The target was an RCK C-terminal domain-containing protein, of which the sequence below may represent a single domain. Its binding site centered on a largely hydrophobic β-strand, flanked by helices and loops that mixed nonpolar and charged side chains.

Target sequence: MGRPWEADPDTGFKKRLGKSAQELGATSTGPECPDIWELENGDIAVIGRDLTDSLGKRLPDGVSVSRDERLVVIPRRMLIAAKADIPHV

The starting design was a 92-residue minibinder: MHHGDYVVIIFGSESDPAARYAQAKAAAEVAPDAGNVLYVRPDGEIRLYDIDEDTRDVTLVAEETLSEDDANNPLVVLRTMADLLEAALAAS

This is the structural model for those sequences.
């Protein structure tokens, strides 16, 4: 049984949702630029700065982050732009 | 890089509102270029916080609780996150 946020590590990338970081002018360059993708298994990948370890160091006693939980930072315009590629249901 | 150009997304499972607030506040501290925090739970509870530019205090400014079916549709979850953020930015 997987944790609530556990992903299939073998799934592939299907298509980008919205615009790349370069198209939005949100970062300079590089293969580690933030991005949003639909995956082959139907899940969504949100790619950005992973600050999960930094978050854990600042939490009060009794508050923690589980192994499957993540803190990811992306441009606000990137999230909003993704809507253009989300079909209505 | 502009202040507030980023959103911090927490893919979390914390059910205690005080613990979620603590995570949002800590997120604002570790991401000084962020203007918002989105807390997303797998059951479809989605919460948007504003980060005060000067004090870095966080305030819950929007929320949505999706049905079980919608919460299991990742595209609906993503659209909801984007809708909440876009509406909050338009209200400024």
């Amino acid at each position: 049984m997987g944790r609530p946020w556990e992903a299939d590590p073998d799934t592939g990338f299907k298509k980008r949702l919205g615009k790349s970081a370069q198209e939005l002018g949100a970062t300079s360059t590089g293969p580690e630029c933030p991005d949003i993708w639909e995956l082959e298994n139907g899940d969504i990948a949100v790619i950005g700065r992973d600050l999960t370890d930094s978050l854990g160091k600042r939490l009060p006693d009794g508050v923690s982050v589980s192994r499957d939980e993540r803190l990811v930072v992306i441009p606000r315009r990137m999230l909003i732009a993704a809507k253009a590629d989300i079909p209505h249901v | 890089m502009h202040h507030g150009d980023y959103v911090v997304i927490i893919f979390g499972s914390e059910s205690d509102p005080a613990a979620r607030y603590a995570q949002a506040k800590a997120a604002a501290e570790v991401a000084p270029d962020a203007g918002n925090v989105l807390y997303v739970r797998p059951d479809g509870e989605i919460r948007l916080y504003d980060i005060d530019e000067d004090t870095r205090d966080v305030t819950l400014v929007a929320e949505e609780t999706l049905s079980e079916d919608d919460a299991n549709n990742p595209l609906v979850v993503l659209r909801t996150m984007a809708d909440l953020l876009e509406a909050a930015l338009a209200a400024s």

The binder's first strand paired with the target's strand, with Val7, Ile9 and Phe11 making backbone hydrogen bonds to target Ile74, Val72 and Arg70, respectively. Its first helix lay against the region around target Arg58, and its third helix against target Ile44, Leu79, Lys83 and Ile86. All structures here were generated computationally, and effects on binding were predicted from them rather than measured. Each mutant was made from, and compared with, the best design so far, called the reference.

The first mutant had alanine in place of Val30 and aspartate in place of Ala91, and was computed to be about neutral. In the first helix, Val30 had touched target Leu51, Ser54 and Arg58, whereas the shorter alanine reached only Arg58, so the other two contacts appeared dispensable. Binder position 91 made no lasting contact in either form.

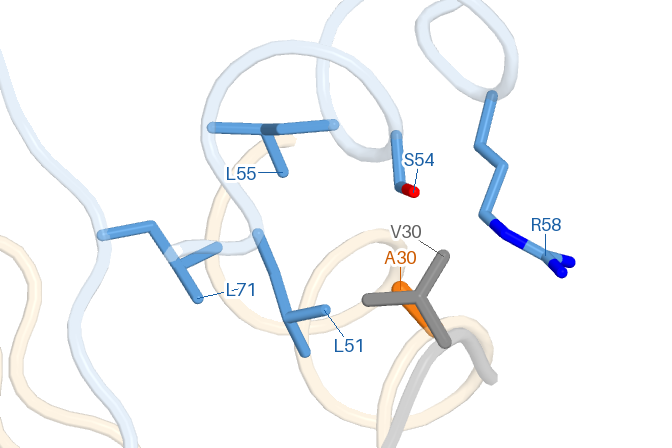
Alanine in place of Val30 near target Leu51, Ser54 and Arg58, with the old side chain gray, the new one orange and target residues blue. Throughout, dashed lines are the polar contacts of just the one model drawn; the text follows the consensus of the predictions, so the two can differ.

With serine in place of Gly4 and aspartate in place of Ala87, the modelled interface neither improved nor deteriorated. Binder position 4, in a loop, hydrogen-bonded to target Arg76 through its backbone, which serine could also do. Position 87, in the third helix, stayed out of regular contact.

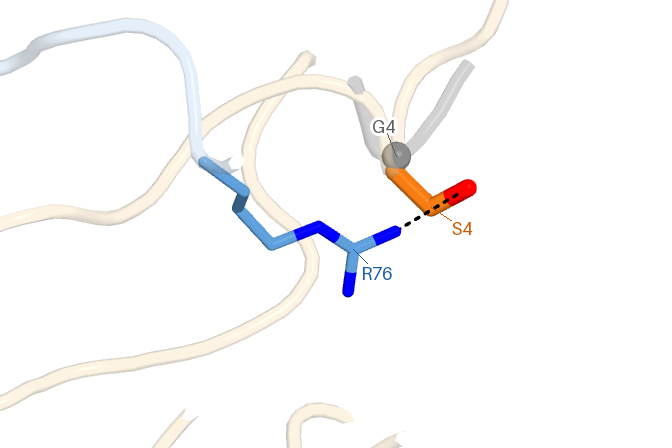
Serine in place of Gly4, beside target Arg76.

Lysine in place of Gln23 was computed to be favorable and was carried forward. From the first helix, glutamine had rested against target Leu59 and hydrogen-bonded to the backbone of Ser64. Lysine kept both interactions, added packing with target Val63 and Glu69, and formed a salt bridge to Glu69. The gain plausibly came from combining a flexible hydrocarbon stem, suited to the nonpolar patch, with a positive tip. Nearby, binder Ser13 switched its hydrogen bonding from target Glu69 to Asp68, while Glu69 gained a hydrogen bond from binder Tyr39 and a like-charged neighbor in binder Glu14.

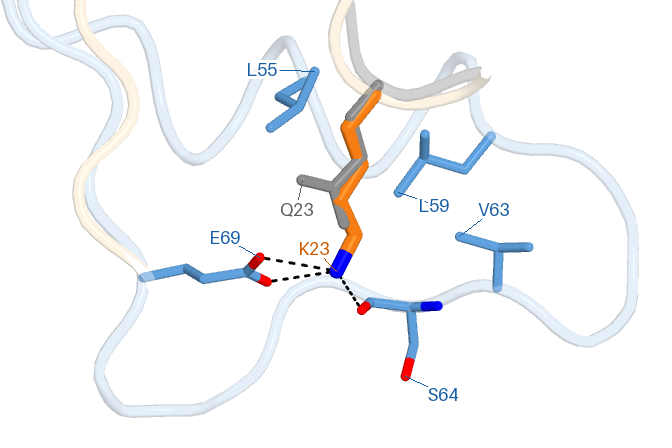
Lysine in place of Gln23, among target Leu59, Val63, Ser64 and Glu69.

Isoleucine in place of Phe11, together with alanine in place of Leu75, made little computed difference. Ile11 retained the backbone pairing with target Arg70 but gave up the ring's contacts with target Trp5 and Val46. In the third helix, Ala75 only grazed target Ile44 and Ile86, which leucine had covered. Binder Leu78 picked up Ile44, perhaps compensating in part.

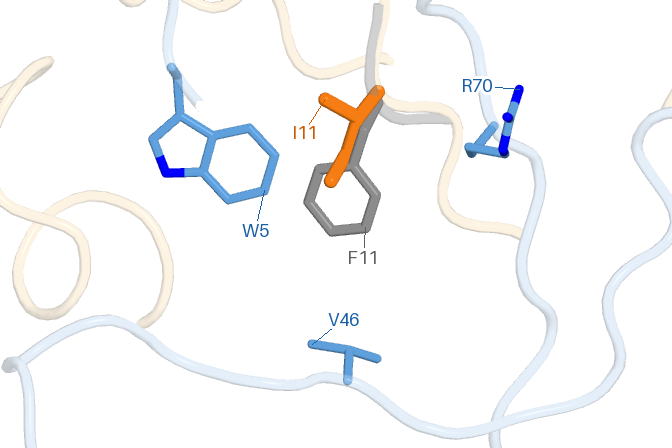
Isoleucine in place of Phe11, with target Trp5, Val46 and Arg70.

Histidine in place of Leu78 was computed to be roughly neutral. This third-helix position exchanged contacts with target Leu79 and Ile86 for one with Ile44, suggesting that the more polar ring found an adequate alternative fit.

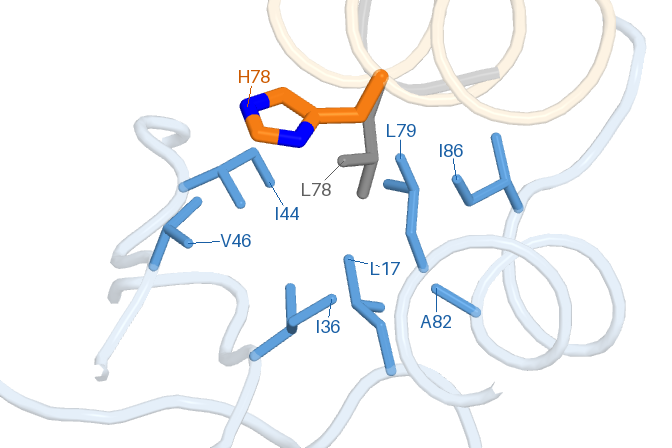
Histidine in place of Leu78, near target Ile44, Leu79 and Ile86.

The next mutant carried leucine in place of Val8 and isoleucine in place of Ala27, and the modelled interface deteriorated. Leu8 touched target Leu71 and Val73 just as valine had, while Ile27 made firm contact with target Leu55, which alanine had only brushed. Elsewhere in the first helix, however, binder Ala22 lost target Pro60, and Lys23 lost target Leu59. The added bulk may have displaced the helix, although neither mutation was tested alone.

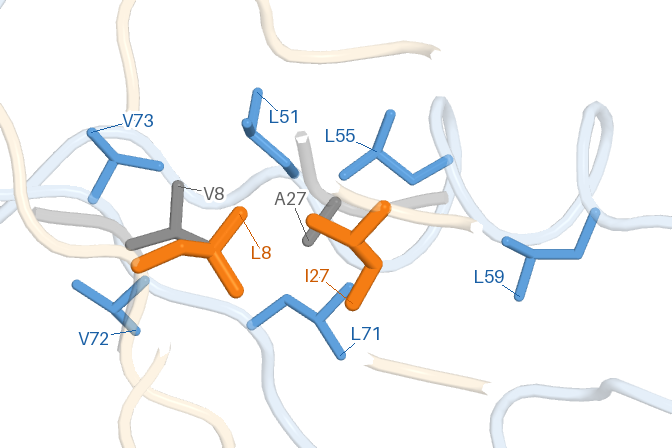
Leucine in place of Val8 and isoleucine in place of Ala27, with target Leu55, Leu59, Leu71 and Val73.

Methionine in place of Arg79 left the modelled interface about level with the reference. Both side chains lay against target Lys83 and Ile86 from the third helix, but only arginine hydrogen-bonded to the backbone of target Pro87. A long, flexible side chain seemed sufficient without that bond.

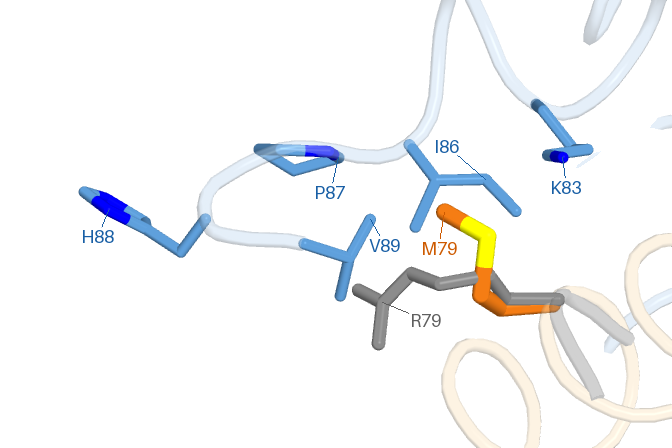
Methionine in place of Arg79, beside target Lys83, Ile86 and Pro87.

Alanine in place of Ile9 and phenylalanine in place of Leu75 were, as a pair, computed to be neutral. Ala9 preserved the backbone pairing with target Val72 but no longer reached Ile74. Phe75 kept target Ile44 and Ile86 and spread onto Leu17, Glu38 and Pro87. A loss on the strand may have offset a gain on the helix, or both may have mattered little.

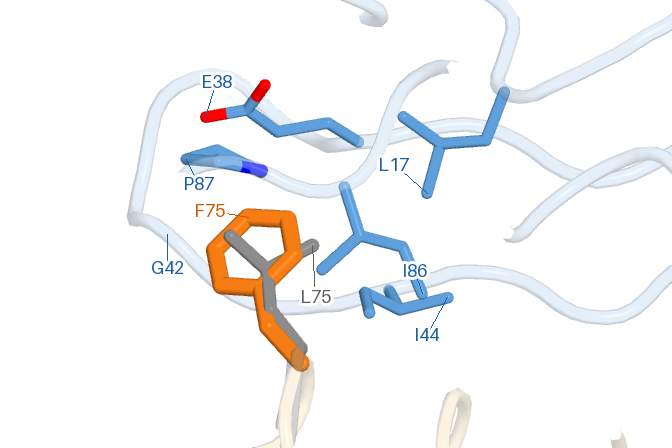
Phenylalanine in place of Leu75, among target Leu17, Glu38, Ile44, Ile86 and Pro87.

Tryptophan in place of Tyr6 brought no appreciable computed change. At the start of the first strand, tyrosine had covered target Val73, Ile74 and Pro75. The larger indole also reached target Pro34, but extra aromatic surface apparently offered little here.

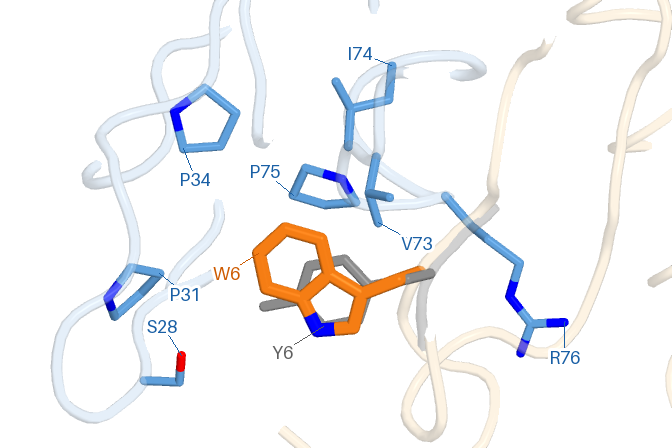
Tryptophan in place of Tyr6, with target Pro34, Val73, Ile74 and Pro75.

A mutant with lysine in place of Tyr6 and glutamate in place of Asp83 was computed to be on a par with the reference. Lysine maintained the contacts with target Val73, Ile74 and Pro75, so these did not require a ring. In the third helix, binder Glu83 lay against target Lys83 without the salt bridge that aspartate had made.

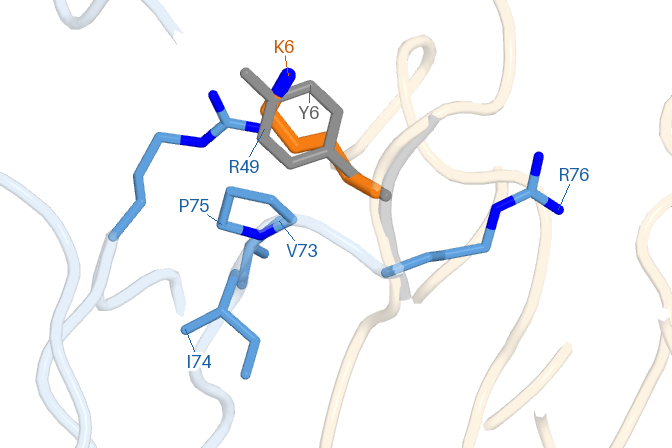
Lysine in place of Tyr6, near target Arg49, Val73, Ile74 and Pro75.

With glutamate in place of Gly4 and leucine in place of Val7, the modelled interface improved, and this mutant became the reference. Leu7 kept valine's backbone pairing with target Ile74 and its packing against Ile74 and Arg76, and its extra carbon brought target Leu79 within reach. Glu4 made the same backbone hydrogen bond to target Arg76 as glycine. Along the strand, binder Tyr6 gained a hydrogen bond to the backbone of target Thr27, while Val8 lost target Val73. Fuller hydrophobic packing by leucine was a plausible explanation, but the two mutations were not separated.

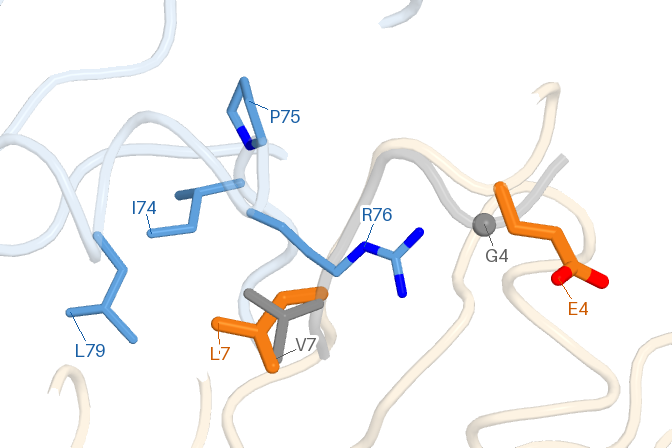
Leucine in place of Val7 and glutamate in place of Gly4, with target Ile74, Arg76 and Leu79.

Aspartate in place of both Ile10 and Phe11 was computed to be strongly unfavorable. Ile10 had rested on target Leu71, and Phe11 on target Trp5 and Val46. The mutant could not be placed reliably on the target, so its contacts were unknown. Burying adjacent carboxylates against nonpolar surface would carry a heavy desolvation cost, and aspartate's poor fit to β-strands may also have undermined the pairing.

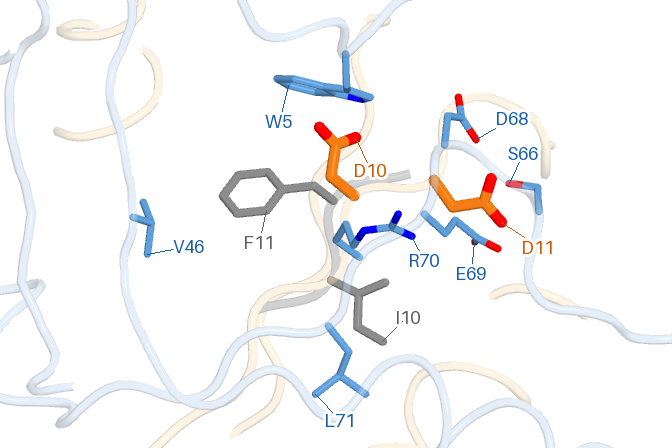
Aspartate in place of Ile10 and Phe11, laid onto the reference pose, with target Trp5, Val46, Arg70 and Leu71.

Proline in place of Gly35 had essentially no computed effect. Either residue in this binder loop only skimmed target Arg76. The hydrogen bonds from binder Glu4 to target Arg76 and from Tyr6 to target Thr27 disappeared, as did the salt bridge from Asp33 to target Arg49, suggesting that these links contributed little.

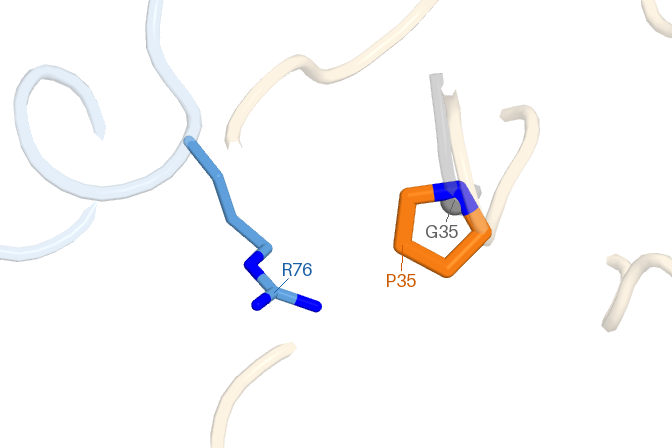
Proline in place of Gly35, near target Arg76.

When tyrosine in place of Leu7 was combined with alanine in place of Val30, the modelled interface deteriorated sharply. No dependable binding arrangement emerged. Leu7 had fitted against target Ile74, Arg76 and Leu79, and Val30 against target Leu51, Ser54 and Arg58. Because Ala30 had been tolerated in an earlier background, suspicion fell on tyrosine, whose rigid ring and hydroxyl may not have fitted leucine's space, though it was never tested alone.

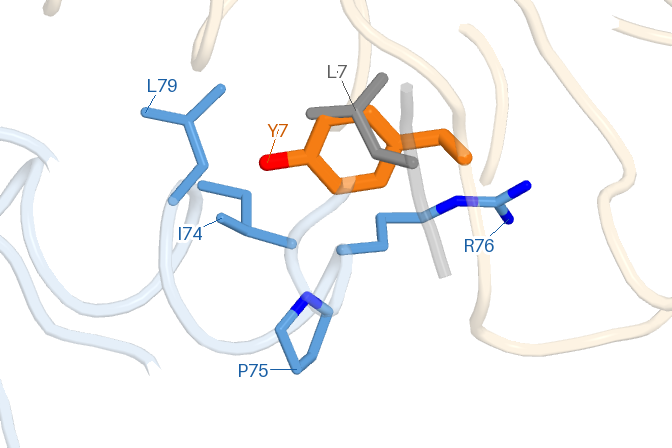
Tyrosine in place of Leu7, with target Ile74, Arg76 and Leu79.

Serine in place of Ile9 with lysine in place of Leu75 was computed to be neither favorable nor unfavorable. Ser9 held the backbone bond to target Val72 and lost the packing on Ile74, as alanine had. Lys75 traded target Ile44 and Ile86 for a salt bridge with Glu38, while binder Leu78 took up Ile44. The mixed surface there seemed to accept either charged or nonpolar partners.

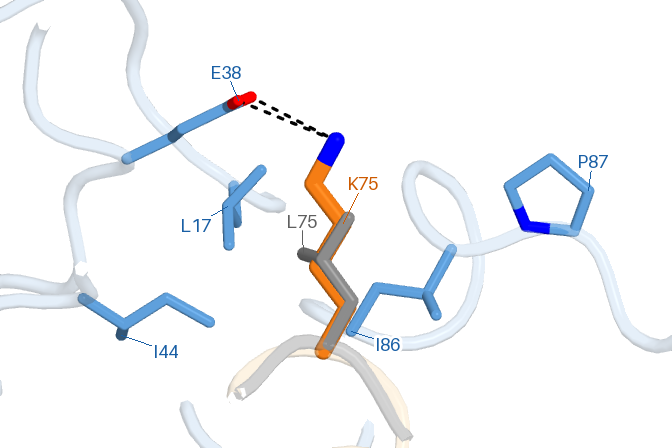
Lysine in place of Leu75, near target Glu38, Ile44 and Ile86.

Glutamate in place of Tyr6 and threonine in place of Val8 were together computed to be favorable, and both entered the reference. Glu6 gave up tyrosine's contacts with target Thr27, Ile74 and Pro75, kept Val73, and formed a salt bridge with Arg49. Binder Asp33 lost its own bridge to that arginine, and binder Leu89 drew away from target Arg76. Thr8, β-branched and close to valine in size, still touched target Leu71. A charge pair anchored on the paired strand may have served better than one from a loop, but threonine's share remained unresolved.

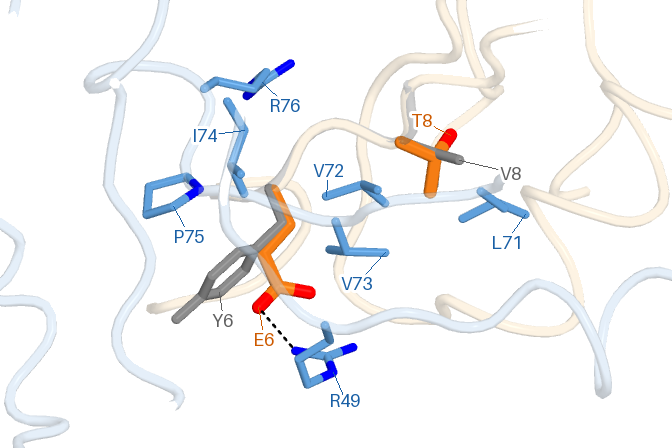
Glutamate in place of Tyr6 and threonine in place of Val8, with target Arg49, Leu71 and Val73.

Arginine in place of Lys23, accompanied by phenylalanine in place of Leu89, was computed to be unfavorable. Arg23 preserved the interactions with target Leu59, Ser64 and Glu69, including the salt bridge, but lost Val63, and neighboring binder Ala22 lost target Pro60. Near the end of the third helix, Phe89 settled against target Arg76, which leucine had scarcely reached. The broad guanidinium group may have fitted less well than lysine's compact tip, although phenylalanine could also have been responsible.

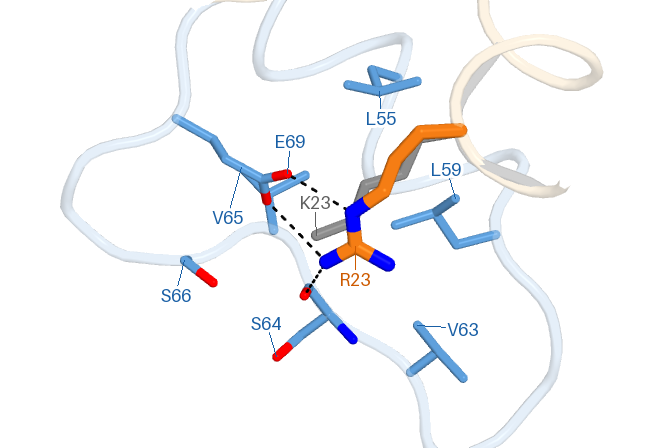
Arginine in place of Lys23, among target Leu59, Val63, Ser64 and Glu69.

With aspartate in place of Glu45 and phenylalanine in place of Leu75, the modelled interface held about even. Binder position 45, in the third strand, had no persistent target contact. Phe75 added target Glu38 and Pro87 to leucine's partners, while binder Pro74 lost target Asp43. Even with binder Ile9 intact, the larger ring brought no evident benefit.

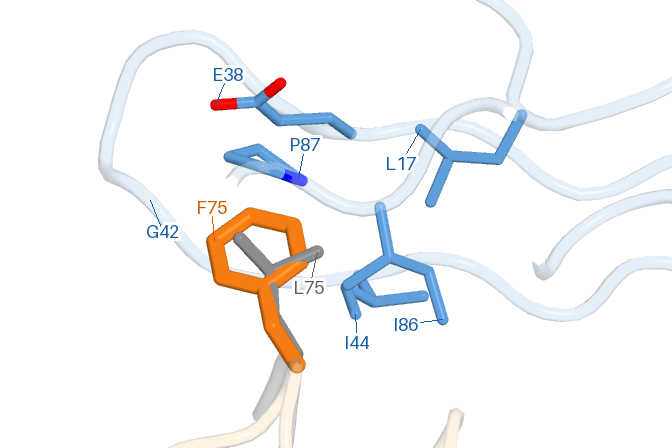
Phenylalanine in place of Leu75, with target Glu38, Ile44, Ile86 and Pro87.

Aspartate in place of Glu68, again with phenylalanine in place of Leu75, was computed to be about neutral. Binder position 68, in the second helix, did not engage the target before or after. Phe75 once more covered target Glu38, Ile44, Ile86 and Pro87, but binder Pro74 lost target Asp43 and binder Arg79 lost its packing on target His88. The ring appeared merely to redistribute contacts.

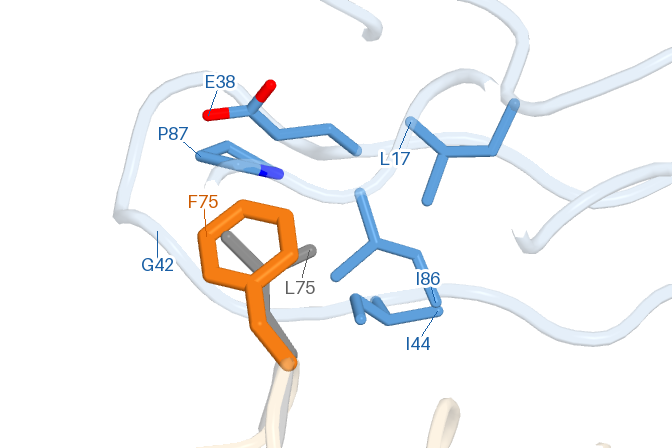
Phenylalanine in place of Leu75, near target Leu17, Glu38, Ile44 and Ile86.

The best design overall carried glutamate in place of both Gly4 and Tyr6, leucine in place of Val7, threonine in place of Val8 and lysine in place of Gln23. Its interface was modelled with confidence and was computed to be far more favorable than the starting one.

Final sequence: MHHEDELTIIFGSESDPAARYAKAKAAAEVAPDAGNVLYVRPDGEIRLYDIDEDTRDVTLVAEETLSEDDANNPLVVLRTMADLLEAALAAS

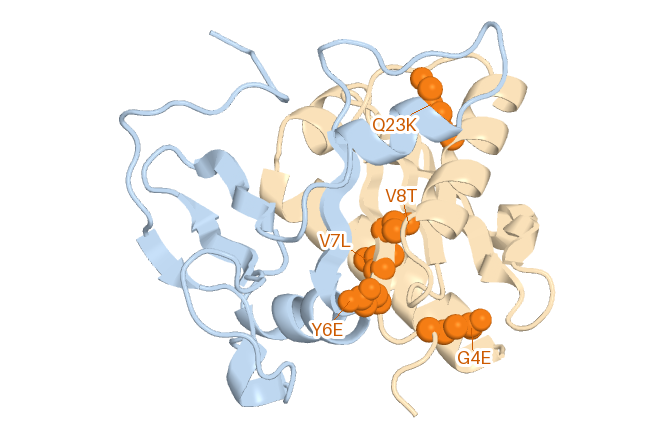
The whole final complex, with the target pale blue, the binder pale orange and the side chains that differ from the start as orange spheres.

The predictions favored a binder whose first strand paired with target Arg70, Val72 and Ile74, supported by a helix on either side. On that strand they favored leucine at position 7, reaching target Leu79, and glutamate at 6, facing target Arg49, with a small β-branched residue at 8. These preferences came from paired mutations, Leu7 with Glu4 and Glu6 with Thr8. The only isolated gain was lysine at binder position 23, which combined packing on target Leu59 and Val63 with a salt bridge to Glu69. Binder positions 10 and 11 were best left hydrophobic, though 11 did not appear to need a ring.

Binder positions 9, 75, 78 and 79 tolerated quite different side chains, and larger rings at 6 or 75 gave no predicted advantage. The combinations to avoid, according to the predictions, were above all aspartates at 10 and 11 and tyrosine at 7 with alanine at 30, followed by added bulk at both 8 and 27, and arginine at 23 with phenylalanine at 89.